# An antibody Fv against a bacterial plasmid stabilization system protein

The target, a bacterial plasmid stabilization system protein: MKLLVDPEALVEARNAAFYEDSQPGLGKAFLASVEVATEEIVRHPLMWRRIKGRFRRYLIPRFPYGLIYAIHENTIYVAAVMHLKRKPGYWIARTRRSLS

The starting Fv, numbered sequentially along its heavy (H:) and light (L:) chains, with target residues left unprefixed: VH: EVQLQQSGPELVQPGASVKISCKTSGYDFTYYKIHWVKQSHGKSLEWIGGIGSYLNLPSYKQSFKDKATLTVDKSSSTAYMELNSLTSEDSAVYYCATPAFLYWGQGTLVTVSA VL: DILLTQSPAILSVSPGERVSFSCRASQSVGNRLHWFQQRINGSPRLLIEYASKLVSGIPSRFSGSGSGTDFTLTINSVESEDIADYYCQQRYSAPYTFGSGTKLEIK

All structures and changes in binding described here are a computational model's predictions, not measurements.

Round 1. Proline goes in place of H:Leu57, which lies against Leu31, and arginine in place of L:Tyr50, which hydrogen-bonds to Glu40 and contacts His44, Met47 and Trp48. The variant ranks lower than its parent, the starting design. No reliable binding geometry emerges; arginine may fit the tyrosine's partly hydrophobic patch poorly, or proline may distort CDR-H2.

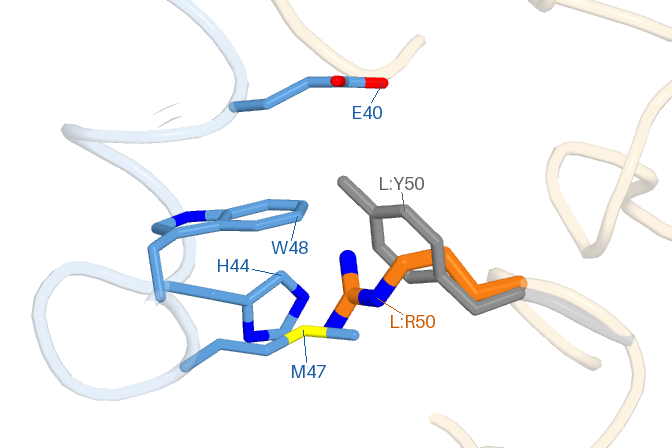
Arginine in place of L:Tyr50, overlaid on the parent's pose near Glu40, His44, Met47 and Trp48, with the old side chain gray, the new orange and the target's residues blue. Only one of the repeated predictions is pictured each time, with dashes for its possible hydrogen bonds; the text follows the consensus of the predictions, so the two can differ.

Round 2. Lysine in place of L:Arg32 accompanies histidine in place of L:Tyr50. The arginine forms a salt bridge with Glu40, hydrogen-bonds to Tyr58 and touches Trp48. The predicted effect is negative. The pose is uncertain, but both of these Glu40 partners become shorter, which may weaken their hold.

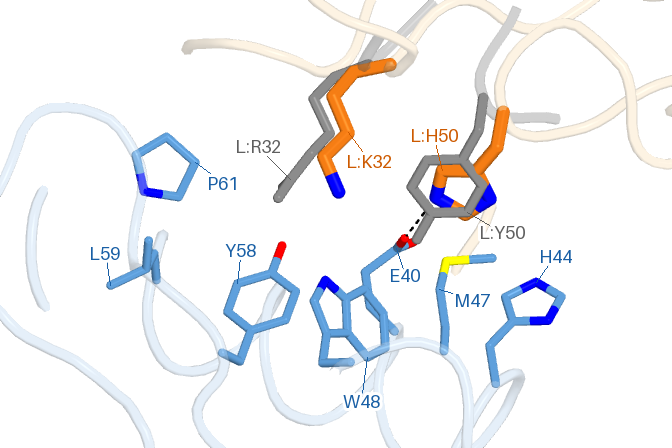
Lysine in place of L:Arg32 and histidine in place of L:Tyr50, near Glu40, Trp48 and Tyr58.

Round 3. Serine in place of H:Gly52, which grazes Glu35, comes with lysine in place of H:Leu55, which rests against it. This pair ranks lower. The model cannot place the variant with confidence, so any attraction between lysine and Glu35 remains conjecture.

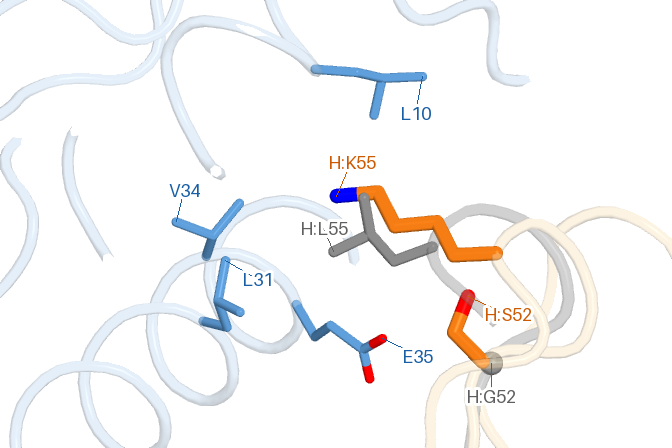
Serine in place of H:Gly52 and lysine in place of H:Leu55, overlaid on the parent's pose near Leu31, Val34 and Glu35.

Round 4. The replacements are serine in place of H:Thr30, which has no lasting target contact, and tyrosine in place of H:Leu102, which leans on Arg43 from CDR-H3. The design again ranks below the parent. Without a dependable pose, the cause is unclear.

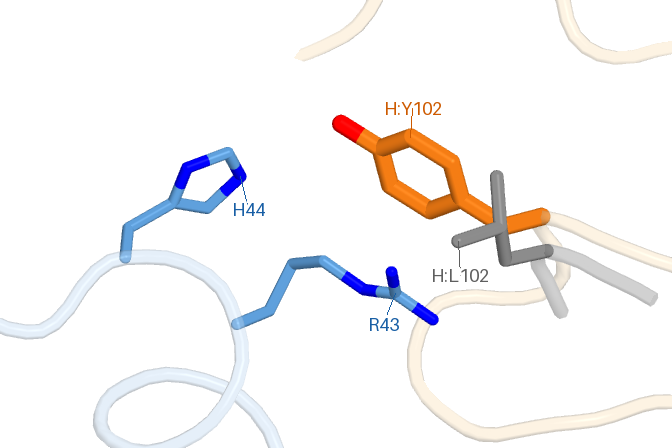
Tyrosine in place of H:Leu102, beside Arg43 and His44.

Round 5. In CDR-H1, lysine goes in place of H:Tyr31, which contacts Leu3 and Val42, and arginine in place of H:Lys33, which lies against Glu39. The predicted effect is strongly positive, and this variant becomes the parent. H:Arg33 contacts both Glu35 and Glu39, forming a salt bridge with the first and a backbone hydrogen bond to the second, while H:Lys31 only brushes Leu3 and Glu39. Nearby, H:Tyr32 gains contact with Glu39, H:His35 loses its hydrogen bond to that residue, and H:Tyr54 leaves Val5. Added positive charge and arginine's reach plausibly suit this acidic helix face, though the two replacements cannot be credited separately.

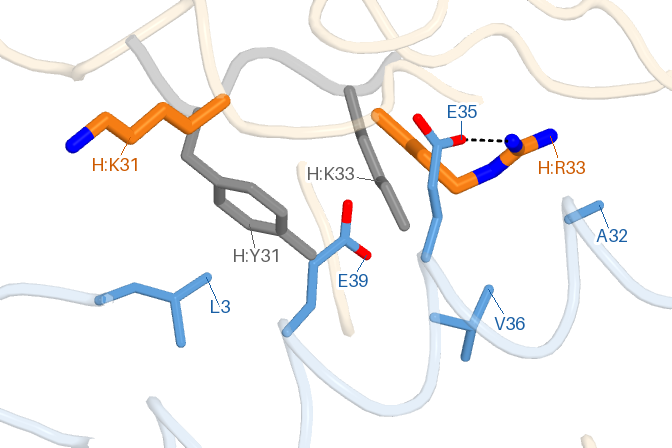
Lysine in place of H:Tyr31 and arginine in place of H:Lys33, with the earlier binder superimposed, near Leu3, Glu35 and Glu39.

Round 6. Asparagine in place of the lightly engaged H:Lys31 is paired with aspartate in place of H:Asn56, which makes no steady contact. The variant ranks lower. H:Asn31 settles against Leu3, H:Asp56 approaches Glu35, and H:Tyr32 loses Glu39. Removing a positive charge and adding a negative one probably works against the nearby glutamates.

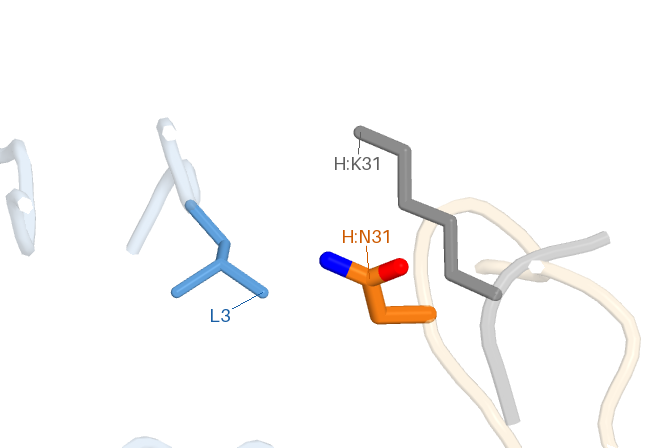
Asparagine in place of H:Lys31, beside Leu3.

Round 7. Leucine goes in place of H:Tyr54, now only skimming Glu35, and proline in place of L:Ala94, which has no regular target partner. The ranking is essentially unchanged, and the parent stays. H:Leu54 contacts Glu35 and hydrogen-bonds to it through its backbone, while L:Pro94 grazes Arg62. The ring at H:54 seems dispensable in this setting.

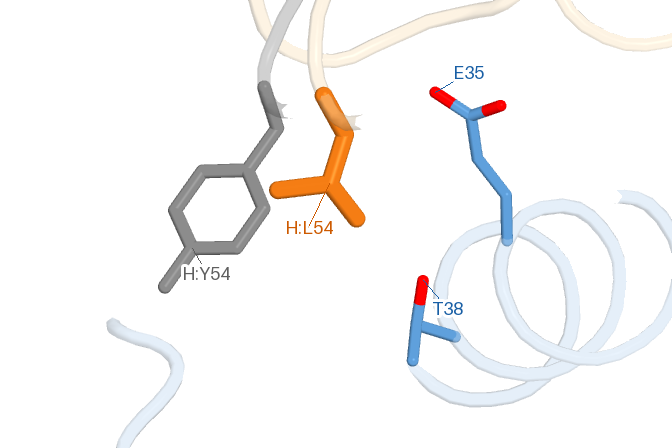
Leucine in place of H:Tyr54, near Glu35 and Thr38.

Round 8. Asparagine in place of H:Leu102, the neighbor of Arg43, joins tryptophan in place of L:Tyr50, the hydrogen-bond partner of Glu40. The predicted effect is negative. H:Asn102 still meets Arg43, and L:Trp50 lies against Glu40, Met47 and Trp48, but the hydrogen bond and the His44 contact are gone. A larger ring may not make up for the missing hydroxyl.

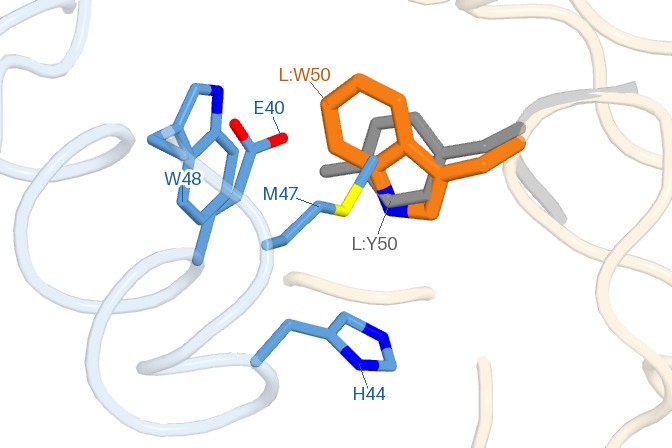
Tryptophan in place of L:Tyr50, among Glu40, His44, Met47 and Trp48.

Round 9. Valine goes in place of H:Leu55, which contacts Glu35 and bonds to it through the backbone, and methionine in place of L:Tyr50, beside Glu40 and Trp48. The variant ranks far lower. Its pose is unresolved, but methionine offers neither ring nor hydroxyl, and valine has less reach than leucine; either could matter.

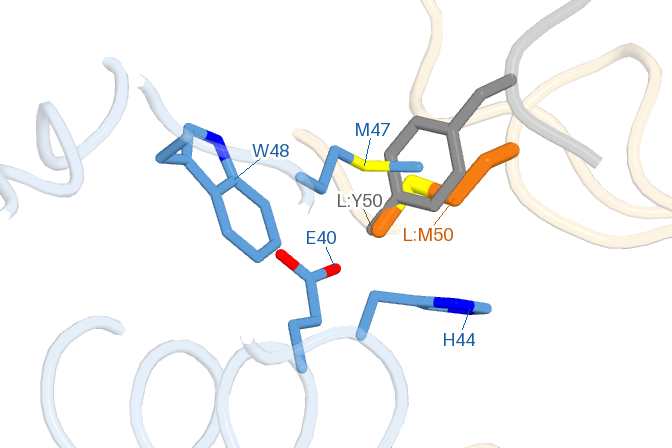
Methionine in place of L:Tyr50, among Glu40, His44, Met47 and Trp48.

Round 10. Tyrosine in place of L:Val55, at the fringe of Arg43, comes with glutamine in place of L:Ser93, which touches Arg62. The parent ranks higher than this variant. L:Gln93 adds a hydrogen bond to Arg62, L:Tyr55 stays peripheral, and H:Leu57 loses a contact with Lys28 present since round 5. These changes do not clearly explain the decline.

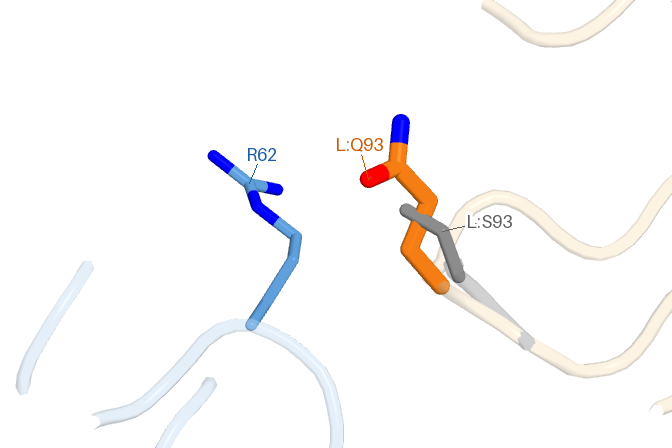
Glutamine in place of L:Ser93, beside Arg62.

Round 11. Leucine in place of H:Gly52 and isoleucine in place of H:Leu55 alter two CDR-H2 neighbors of Glu35. The predicted effect is strongly negative. No trustworthy pose results. Taken with rounds 3 and 9, this suggests that the loop needs glycine's small size, leucine's particular shape, or both.

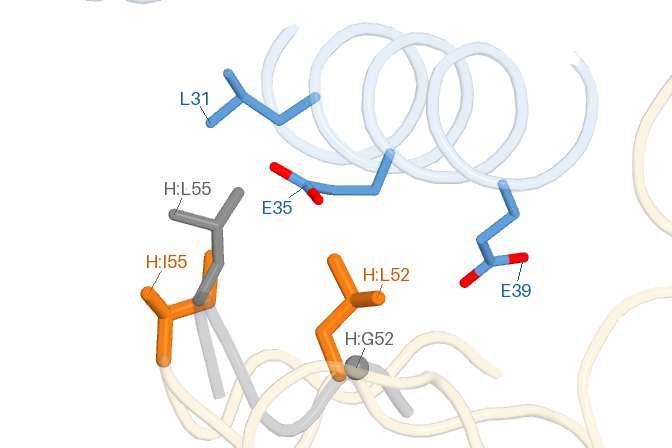
Leucine in place of H:Gly52 and isoleucine in place of H:Leu55, near Leu31, Glu35 and Glu39.

Round 12. Lysine returns in place of H:Arg33, which spans Glu35 and Glu39, alongside leucine in place of L:Val55, at the edge of Arg43. The design ranks much lower. H:Lys33 keeps the Glu35 salt bridge but loses the close fit against that residue and the backbone bond to Glu39, and H:Leu57 loses Lys28. Since L:Leu55 remains marginal, arginine's broader engagement is the likelier explanation, although the light-chain replacement may contribute.

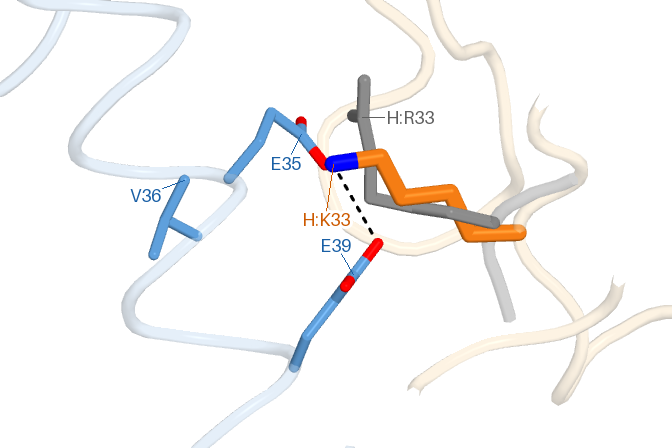
Lysine in place of H:Arg33, with the earlier binder superimposed, near Glu35, Val36 and Glu39.

Round 13. Aspartate goes in place of H:Ser59, which just reaches Ala32, and arginine in place of framework residue L:Glu49, which forms a salt bridge with Arg43 and a hydrogen bond to His44. The variant ranks far below the parent. The model settles on no reliable arrangement, but reversing the charge opposite Arg43 would be expected to turn attraction into repulsion.

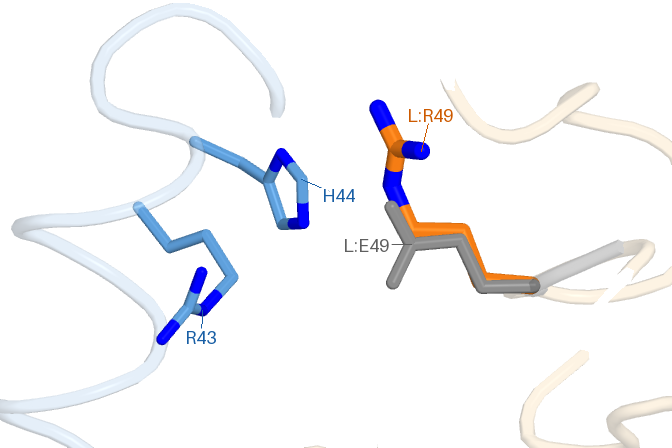
Arginine in place of L:Glu49, near Arg43 and His44.

Round 14. Lysine in place of H:Ser59 is combined with valine in place of L:Tyr96; the old residues lightly touch Ala32 and Val36, respectively. The predicted effect is large and negative. The pose is uncertain, and such faint contacts do not explain the loss. With round 13, it hints that H:59 may accommodate neither charge.

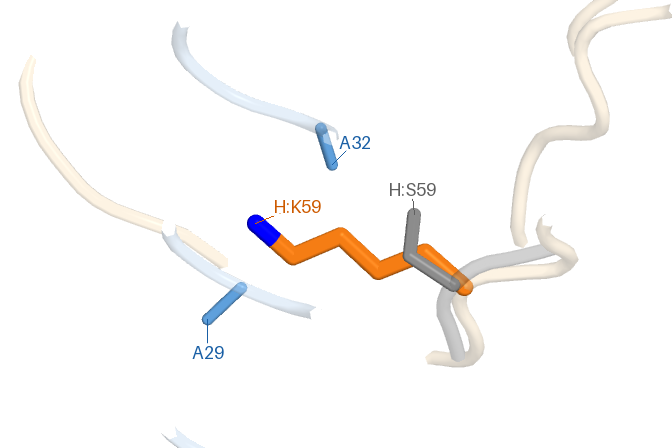
Lysine in place of H:Ser59, near Ala29 and Ala32.

Round 15. Valine goes in place of H:Leu57, which contacts Lys28 and Leu31, and threonine in place of H:Pro58, which has no steady contact. The variant ranks higher and becomes the parent. H:Val57 adds Ala32 and Glu35 to those neighbors, and H:Thr58 grazes Lys28. H:Leu55 gains Leu31, while H:Tyr54 regains Val5 and makes a backbone hydrogen bond to Glu35. A shorter side chain and release from proline's constraint may together let CDR-H2 sit closer to the helix.

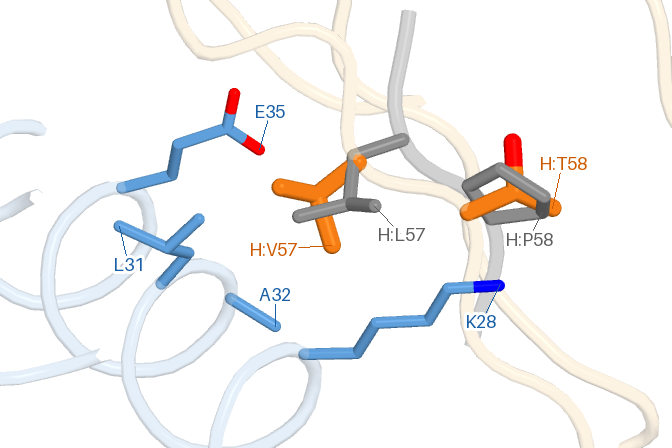
Valine in place of H:Leu57 and threonine in place of H:Pro58, near Lys28, Leu31, Ala32 and Glu35.

Round 16. Glutamate in place of L:Tyr50, the partner of Glu40, accompanies glutamine in place of L:Tyr92, which lies against Pro61 and Arg62. The predicted effect is sharply negative. L:Glu50 puts a like charge beside Glu40 and retains only the Met47 contact, while L:Gln92 scarcely reaches Pro61. Repulsion and the loss of two aromatic surfaces probably combine.

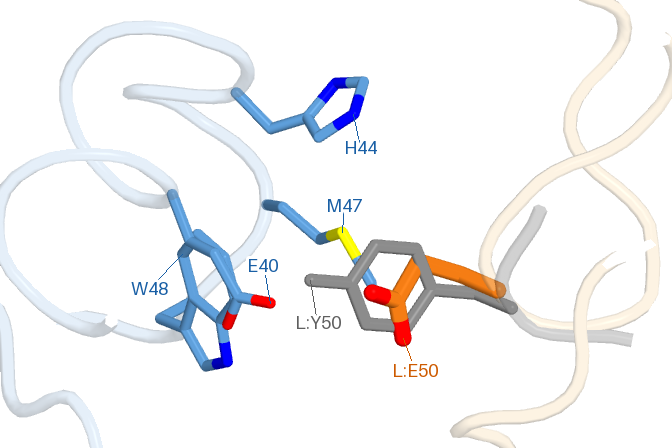
Glutamate in place of L:Tyr50, among Glu40, His44, Met47 and Trp48.

Round 17. The replacements are glycine in place of H:Ser53, which brushes Glu35, and valine in place of H:Leu102, against Arg43. This design ranks lower. Both positions keep their contacts, but H:Arg33 loses its Glu35 salt bridge and H:Tyr32 loses Glu39. Those losses may outweigh new hydrogen bonds from H:Asn56 to Glu35 and from L:Arg32 to Leu59.

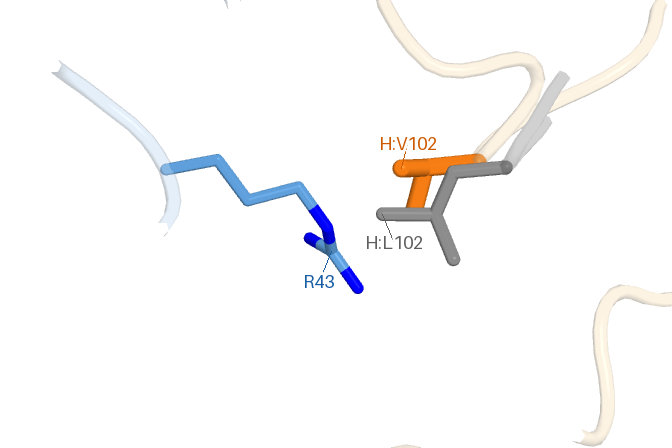
Valine in place of H:Leu102, beside Arg43.

Round 18. Isoleucine goes in place of H:Tyr32, which contacts Glu39, and phenylalanine in place of L:Tyr92, which contacts Pro61 and Arg62. The predicted effect is neutral, so the parent is retained. H:Ile32 and H:Arg33 sit less closely against Glu39, while L:Phe92 preserves both contacts. At L:92, the ring appears to matter more than the hydroxyl.

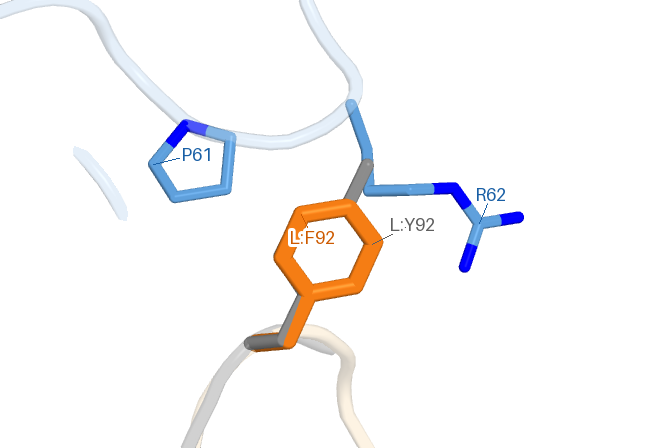
Phenylalanine in place of L:Tyr92, beside Pro61 and Arg62.

The best design is the round 15 variant, carrying H:Lys31, H:Arg33, H:Val57 and H:Thr58. It ranks far higher than the start, and its interface is predicted with confidence.

Its sequence: VH: EVQLQQSGPELVQPGASVKISCKTSGYDFTKYRIHWVKQSHGKSLEWIGGIGSYLNVTSYKQSFKDKATLTVDKSSSTAYMELNSLTSEDSAVYYCATPAFLYWGQGTLVTVSA VL: DILLTQSPAILSVSPGERVSFSCRASQSVGNRLHWFQQRINGSPRLLIEYASKLVSGIPSRFSGSGSGTDFTLTINSVESEDIADYYCQQRYSAPYTFGSGTKLEIK

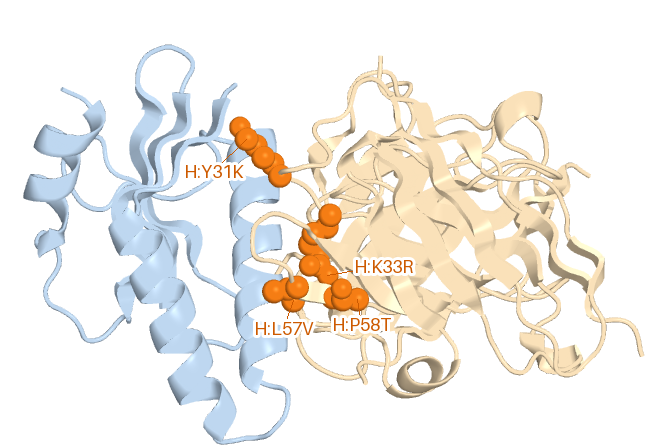
The final complex, with the target pale blue, the binder pale orange and side chains that differ from the start as orange spheres.

The predictions favor a binder that matches the charges along the target's helix: arginine at H:33 for Glu35 and Glu39, arginine at L:32 for Glu40, and glutamate at L:49 for Arg43 and His44. Around these, they favor tyrosine at L:50, bonding to Glu40 while covering His44, Met47 and Trp48; an aromatic ring at L:92 against Pro61 and Arg62; and leucine at H:102 against Arg43. CDR-H2 fares best with H:Gly52, H:Leu55 and the H:Val57–H:Thr58 pair following the helix from Lys28 to Glu35.

They disfavor acidic side chains near the target's glutamates, positive charge facing Arg43, lysine substituting for either arginine, bulk at H:52 and charge at H:59. Because every round pairs two replacements, these preferences for individual positions remain inferences.